# Reading a nanobody interface on a DUF4268 domain protein, change by change

The target is a DUF4268 domain-containing protein from Adlercreutzia: MVKMSGELTETERVKLSYWTKYHEIAQENSEFMALFKPRKPSKDHWSTLGCGSSEYHMALLIDTQHKRIGIEFYVPDNKEIGHRAISLRDKFEAVLQLKAAPFDAKKASGLRFYKDGYDIKGKPEKWSSFIATQLRWAIAMKELIDELGL
The binder is a nanobody, and this is its starting sequence: QVQLVESGGGPVEAGGSLRLSCAASGRTRGLGGMAWFRQAPGKEREFLSVLLRFTGVTSIADSVKGRFTMSRDPAKITVYLQMNGLKPEDTAVYYCAAIRLSSLPGPLDIRDYGDWGQGTQVTVSS

Here is the predicted structure of the unmutated complex.
């Protein structure tokens, strides 16, 4: 794909539009807003969710190529917290009903989750439903994190 | 603590139906699910059904499968037990119980439920 200077690609425009709709819908969800402050829409495949910690955050994920949406628990530089989260992955899996993809890089570690069947580029009429699913995942993950004392 | 209040019990004829309700209040953040149990006179407390808060997934005991259905009110933290085809052996005190998110995916042992209601009596006449 050839990118013109100062222009977004089609895929980047789609992602920006998705996060714009997310930003609108999230502000109407009182349970979500009690826990999070939605970030400004961007062209990126993620949207960060602050958790009130300097040690970790969460992010909502979109993958237009593989037609899936996701969520992650991300620890940039604290292996104690990250490894503890990985050791508790079956609790995250049970709460979300999703298969965990743990990651353990040089500094960062945590858990990633994806669900197939979410065609953002091809099904814009379903975005409200996709977003509602992601808001539910975010609330569930945050409440679990707090219960576990991470 | 989560406070749980059951309602909807009472006398009913065999073959009849009842719908039990359980409303949760208090510290509902971190609530992982709500469940129904029952205790017939002289018997141990029996698991009936559980509904997981965030997924809506339910599990139901074989002894009541096909007759009892658990559901929830999407607008509030309230679960229901719809009981159809009631039999005299369904006579019991029915309890609502709550489990924390951090206790999942536990084996649903009665000891995993940290908060309980006072119970509601169901009496099925023959």
């Amino acid at each position: 794909m050839v990118k013109m200077s100062g222009e977004l690609t089609e895929t980047e425009r789609v992602k920006l539009s998705y996060w714009t709709k997310y930003h609108e819908i999230a502000q109407e969800n009182s349970e979500f807003m009690a826990l999070f402050k939605p970030r400004k829409p961007s062209k990126d495949h993620w949207s960060t969710l602050g958790c009130g910690s300097s040690e970790y955050h969460m992010a909502l994920l979109i993958d237009t190529q593989h037609k899936r949406i996701g969520i992650e628990f991300y620890v940039p530089d604290n292996k104690e917290i990250g490894h503890r989260a990985i050791s508790l992955r079956d609790k995250f899996e049970a709460v979300l009903q999703l298969k965990a993809a743990p990651f353990d890089a040089k500094k960062a570690s945590g858990l990633r989750f994806y669900k197939d069947g979410y065609d953002i580029k091809g099904k814009p009429e379903k975005w409200s439903s996709f977003i509602a699913t992601q808001l539910r995942w975010a609330i569930a993950m945050k409440e679990l994190i707090d219960e576990l004392g991470l | 603590q989560v406070q749980l209040v059951e309602s909807g019990g009472g006398p009913v004829e065999a073959g009849g139906s009842l719908r039990l309700s359980c409303a949760a209040s208090g510290r509902t953040r971190g609530l992982g699910g709500m469940a129904w149990f029952r205790q017939a006179p002289g018997k141990e407390r029996e698991f009936l059904s559980v509904l997981l808060r965030f997924t809506g997934v339910t599990s139901i005991a074989d002894s009541v499968k096909g007759r009892f259905t658990m559901s929830r009110d999407p607008a509030k933290i309230t679960v229901y037990l719809q009981m159809n085809g009631l039999k005299p052996e369904d006579t019991a005190v029915y309890y609502c119980a709550a489990i924390r998110l951090s206790s999942l995916p536990g084996p649903l042992d009665i000891r995993d439920y940290g908060d309980w209601g006072q119970g509601t009596q169901v009496t099925v006449s023959s």

Structures and binding effects in this document are all inferred by computation; none has been observed in an experiment.

## The site

The starting nanobody sits on helical parts of the target that mix acids (Glu31, Glu143, Glu147) with greasy residues (Val95, Ile139, Ala140, Leu144). In CDR1, binder Arg29 packs against target Glu143, and Gly30 hydrogen-bonds to it through its backbone. In CDR2, Arg53 forms salt bridges with target Glu31 and Glu143, Phe54 covers Ile139 and Ala140, and Thr55 and Val57 rest on Gln97. In CDR3, Arg100 pairs with target Glu147, Leu101 fills in against Val95, Glu143 and Leu144, Ser102 and Leu104 make backbone hydrogen bonds to Lys91, and Pro105 lies over Asp90, Lys91 and Ala94.

Each round below is compared with the parent sequence, meaning the best design so far.

## CDR2 and CDR1 over the Glu143 helix

Round 1 is F54H, in CDR2. It is predicted to weaken binding by a large margin, so Phe54 stays. Phe54 lies on target Ile139 and Ala140; the model finds no reliable placement for His54, so the contacts cannot say why it fares so badly.

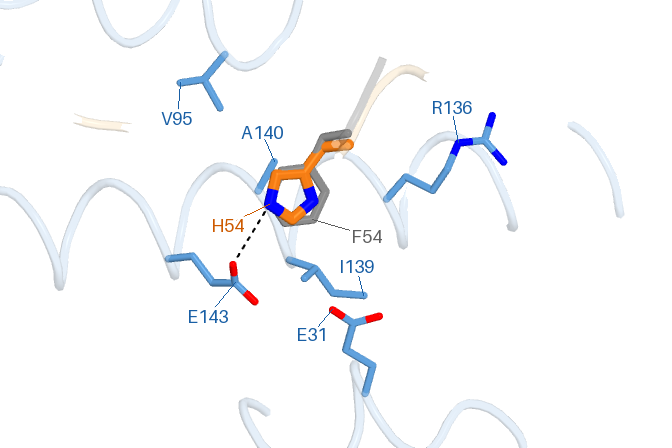
F54H in close-up, with the old side chain gray, the new one orange and target residues, including Ile139, Ala140 and Glu143, in blue. In every panel, a dashed line is a polar contact in that particular model; a bond that most other predictions lack is treated as absent in the text.

Round 2 is G30L, in CDR1. The predicted effect is strongly negative, and the parent sequence keeps Gly30. The glycine offers target Glu143 only a backbone hydrogen bond. Leucine adds bulk right there, which may crowd the contact, although the variant has no trustworthy pose to confirm it.

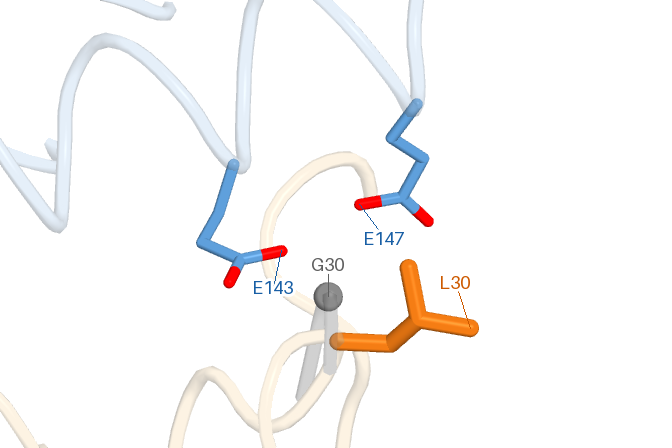
G30L beside target Glu143 and Glu147.

Round 3 combines L31R in CDR1 with L101R and P105F in CDR3. Together they are predicted to weaken binding greatly, and all three are dropped. Leu31 only grazes target Glu143, whereas Leu101 and Pro105 are well packed, Leu101 on Val95, Glu143 and Leu144. Putting a charge in place of Leu101 probably suits Val95 and Leu144 poorly, but the round cannot divide the blame, and again the new pose is uncertain.

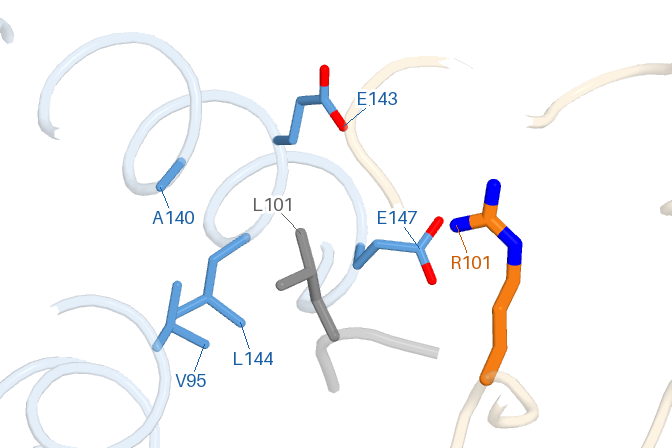
L101R, laid onto the earlier design's pose, near target Val95, Glu143 and Leu144.

Round 4 is R29Y, in CDR1. This change is predicted to strengthen binding, and Tyr29 joins the parent sequence. Arg29 packs only on target Glu143; Tyr29 reaches Leu35, Glu143 and Asp146, and also hydrogen-bonds to Asp146. A likely reason is that tyrosine pairs a greasy ring with a polar hydroxyl, matching a patch that is itself mixed.

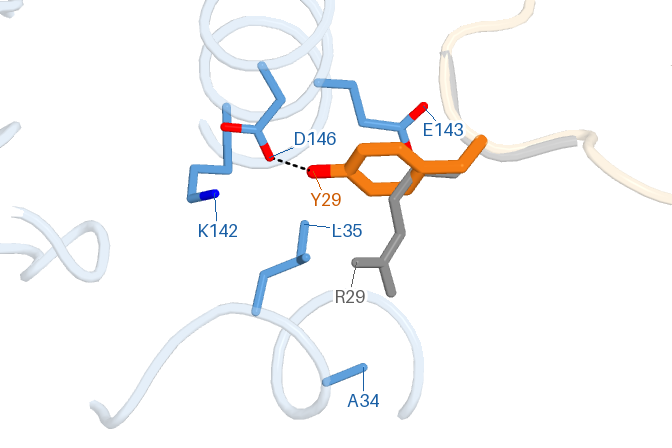
R29Y among target Leu35, Glu143 and Asp146.

## CDR3 from Arg100 to position 107

Round 5 is P107A, near the far end of CDR3. Binding is predicted to improve, so Ala107 is carried forward. Neither proline nor alanine steadily touches the target here. The one recorded gain is elsewhere: binder Leu104 now packs on target Val95. How the change at 107 brings that about is not something the contacts show.

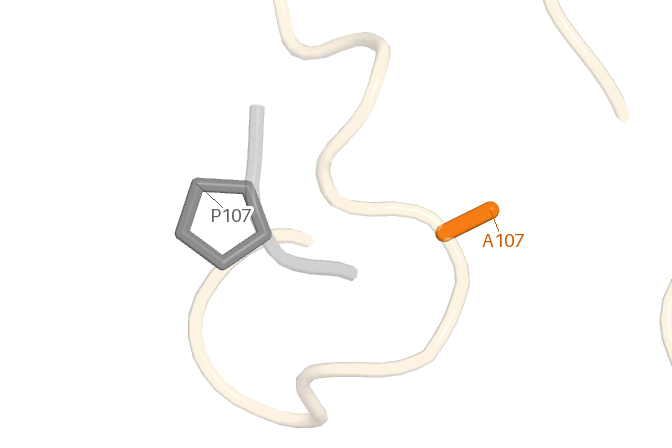
P107A, with the old binder laid onto the new pose; no target residue is close enough to be drawn.

Round 6 is S102L. The prediction is essentially level, and Ser102 remains. Both residues hydrogen-bond to target Lys91 through the backbone and pack on Glu147. Around them, Leu104 trades its own backbone bond to Lys91 for packing on Ala94, while Leu52 picks up Gln97 and Pro105 picks up Lys91. Since the backbone does the shared work, the side chain may matter little.

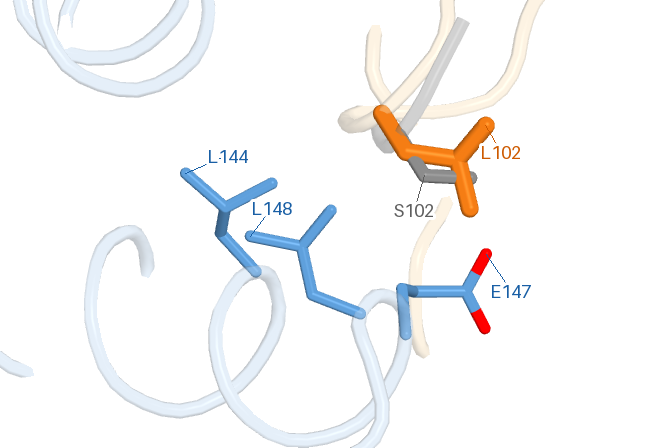
S102L near target Leu144, Glu147 and Leu148.

Round 7 is R100A. It is predicted to weaken binding, and Arg100 is retained. The arginine's salt bridge with target Glu147 disappears, leaving an alanine that hardly reaches it. Ser102 gains hydrogen bonds to Glu147 and Leu52 gains packing on Gln97, but Leu104 loses its backbone bond to Lys91. The new bonds apparently do not make up for the missing positive charge.

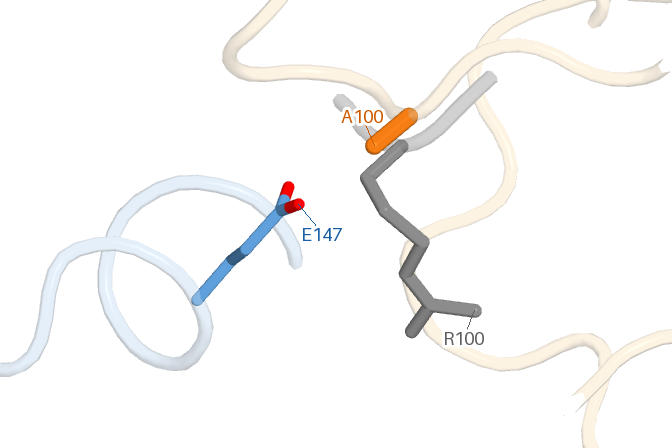
R100A facing target Glu147.

## Tyr29, then CDR2 and its neighbors

Round 8 is Y29F, which removes a single hydroxyl. The predicted effect is negative, and large, so Tyr29 stays. Phe29 still packs on target Glu143 and Asp146, but the hydrogen bond to Asp146 and the contact with Leu35 are gone. Leu104 also swaps its backbone bond to Lys91 for packing on Ala94. The loss of polarity beside an acid is the likeliest cause.

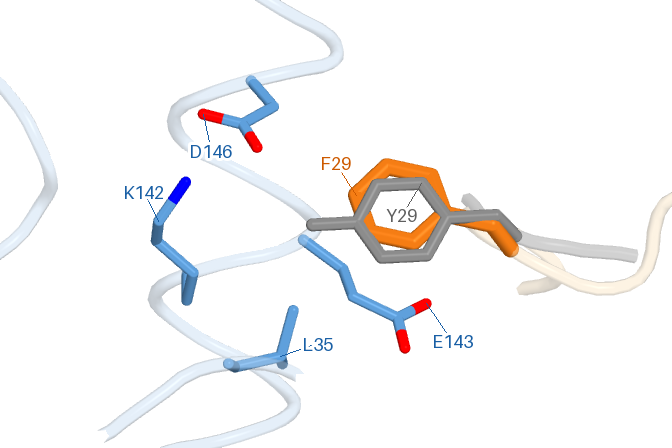
Y29F among target Leu35, Glu143 and Asp146.

Round 9 brings back F54H, now with S103K and D112K in CDR3. The trio is predicted to strengthen binding, and all three changes enter the parent sequence. Phe54 packs on target Ile139, Ala140 and Glu143; His54 instead hydrogen-bonds to Arg136 and Glu143 and packs on Arg136 and Ala140. Position 103 merely brushes Lys91 before and after, and position 112 has no steady contact. Arg53 gives up its bridge to Glu143, while Leu52 gains Gln97. The polar histidine may suit its charged neighbors, but F54H alone fails in round 1 on an earlier parent, so the credit cannot be assigned.

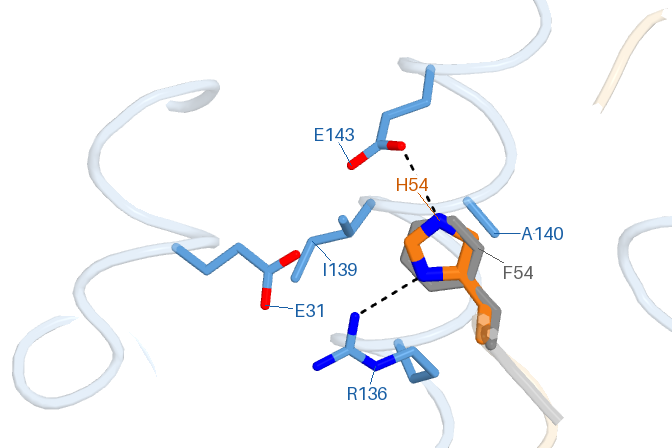
F54H as it appears in this round, near target Arg136, Ala140 and Glu143.

Round 10 is L52Y, in CDR2. Predicted binding hardly moves, and Leu52 is kept. Leucine packs on target Gln97, which tyrosine only skims. Thr55 also loses Leu96, Val57 loses Gln97 and Leu104 loses Val95, while Arg53 regains its salt bridge with Glu143. That regained charge pairing may offset the lost packing.

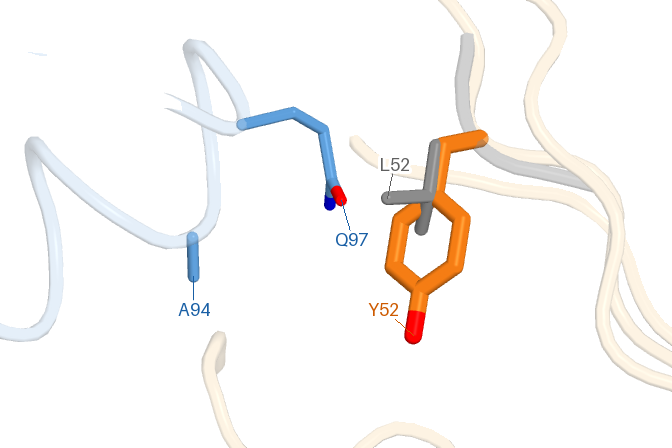
L52Y near target Ala94 and Gln97.

Round 11 joins H54Y and T55F in CDR2 to L101W in CDR3. The set is predicted to weaken binding heavily, and none is adopted. On paper the contacts look rich: Tyr54 hydrogen-bonds to target Glu31, Phe55 adds Val95, and Trp101 adds Ala140 and a hydrogen bond to Glu143. Yet Arg27 loses its salt bridge with Glu147, and both Leu52 and Val57 come off Gln97. Three larger side chains at once may simply be too much bulk, though no single one can be blamed.

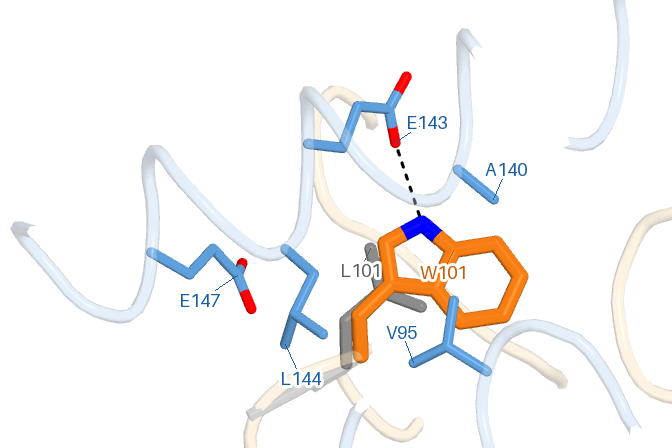
L101W among target Val95, Ala140, Glu143 and Leu144.

## All three loops around the acidic helix

Round 12 is L31P, in CDR1. Binding is predicted to suffer severely, and Leu31 stays. Leu31 itself scarcely meets target Glu143, but with proline the whole pose shifts. Arg27 loses Glu147, Tyr29 its hydrogen bond to Asp146, and Gly30 its backbone bond to Glu143. Proline's rigid backbone probably disturbs the loop that presents these neighbors.

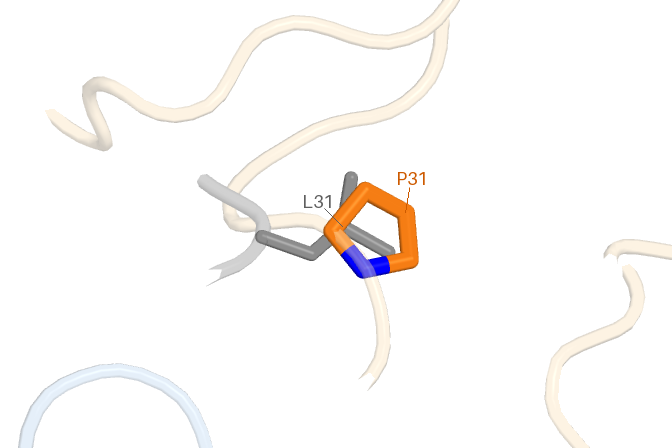
L31P, with the old binder laid onto the new pose; no target residue is close enough to be drawn.

Round 13 is S102N, in CDR3. It is predicted to make no real difference, and serine remains. The backbone bond to target Lys91 persists, and the asparagine side chain adds a hydrogen bond to the backbone of Glu147 plus packing on Glu147 and Leu148. Arg53 also regains Glu143, while Leu104 loses Val95. As with leucine in round 6, the side chain seems to count for little.

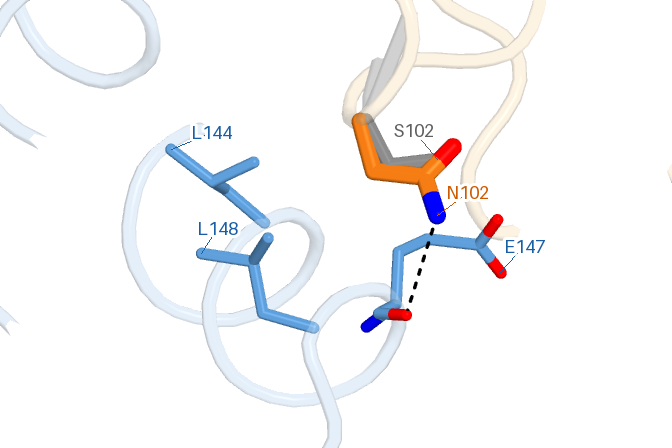
S102N near target Leu144, Glu147 and Leu148.

Round 14 sets Y29R beside L52F and K103S. The combined predicted effect is strongly negative, so the parent sequence is unchanged. Arg29 makes a salt bridge with target Asp146 but loses Leu35 and sits near Lys142, a like charge that may repel it. Phe52 barely meets Gln97, Ser103 touches nothing steadily, Thr55 loses Leu96 and Leu104 loses its backbone bond to Lys91. The three effects cannot be separated.

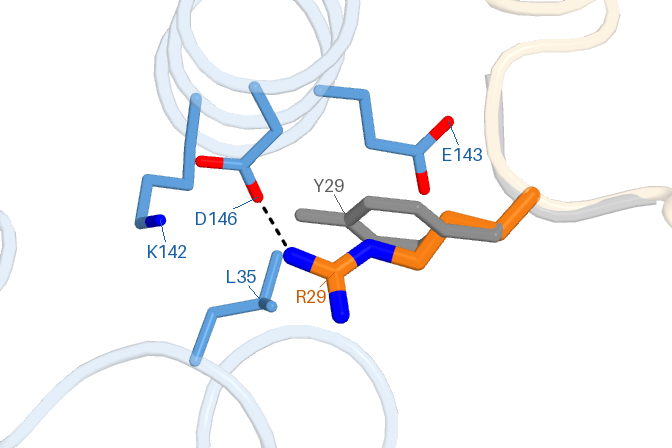
Y29R among target Leu35, Lys142, Glu143 and Asp146.

Round 15 is L52V, in CDR2. It is predicted to weaken binding, and Leu52 holds its place. The shorter valine only grazes target Ala94, Val95 and Gln97. Losing Gln97 cannot be the whole story, since L52Y loses it at no predicted cost. Here, though, Arg53 exchanges Glu31 for Glu143, and Leu104 drops its backbone bond to Lys91.

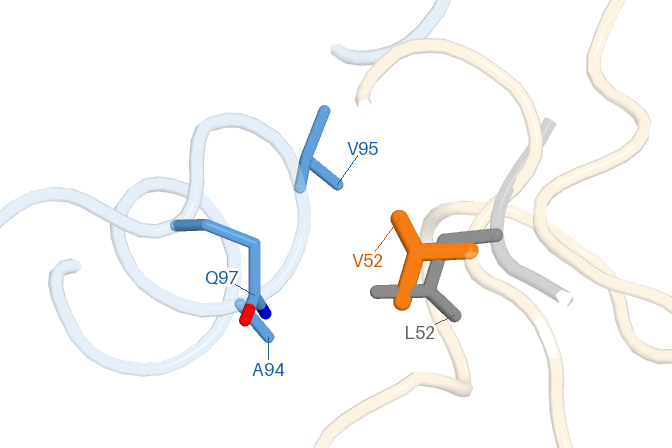
L52V near target Ala94, Val95 and Gln97.

The best design overall is therefore the round 9 sequence, which carries R29Y, F54H, S103K, P107A and D112K and is predicted to bind far better than the start: QVQLVESGGGPVEAGGSLRLSCAASGRTYGLGGMAWFRQAPGKEREFLSVLLRHTGVTSIADSVKGRFTMSRDPAKITVYLQMNGLKPEDTAVYYCAAIRLSKLPGALDIRKYGDWGQGTQVTVSS

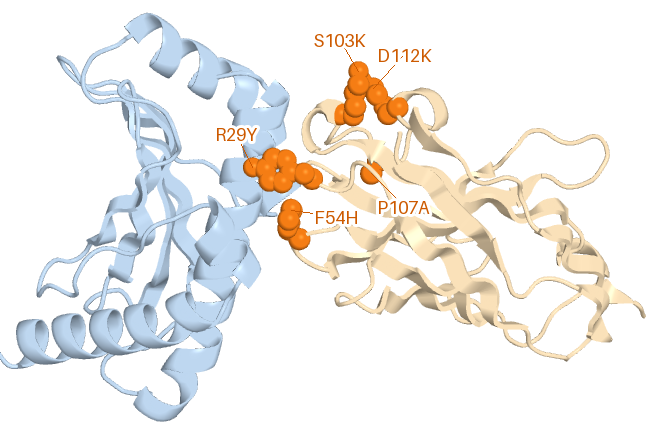
The whole final complex, with the target pale blue, the binder pale orange and the side chains that differ from the start shown as orange spheres.

## What this target wants from a binder

The predictions favor a tyrosine at position 29, where its ring and hydroxyl together serve target Leu35, Glu143 and Asp146; phenylalanine falls well short, and arginine fails in company with other changes. Next to it, they favor keeping Gly30 small and keeping proline out of position 31. Position 100 wants a positive charge for Glu147. Leu101 is best left as a medium-sized greasy residue, since arginine and tryptophan both appear in failing sets, though neither is tested alone.

In CDR2, leucine at 52 is favored over valine, and tyrosine is tolerated. Histidine at 54 does well in the final setting, but whether it helps by itself is unresolved. Position 102 accepts serine, leucine or asparagine, as its backbone makes the lasting contact with Lys91. Position 107 shows that a residue off the interface can still matter to the prediction. Above all, extra contacts are no guarantee: round 11 gains several and is still predicted to bind much worse.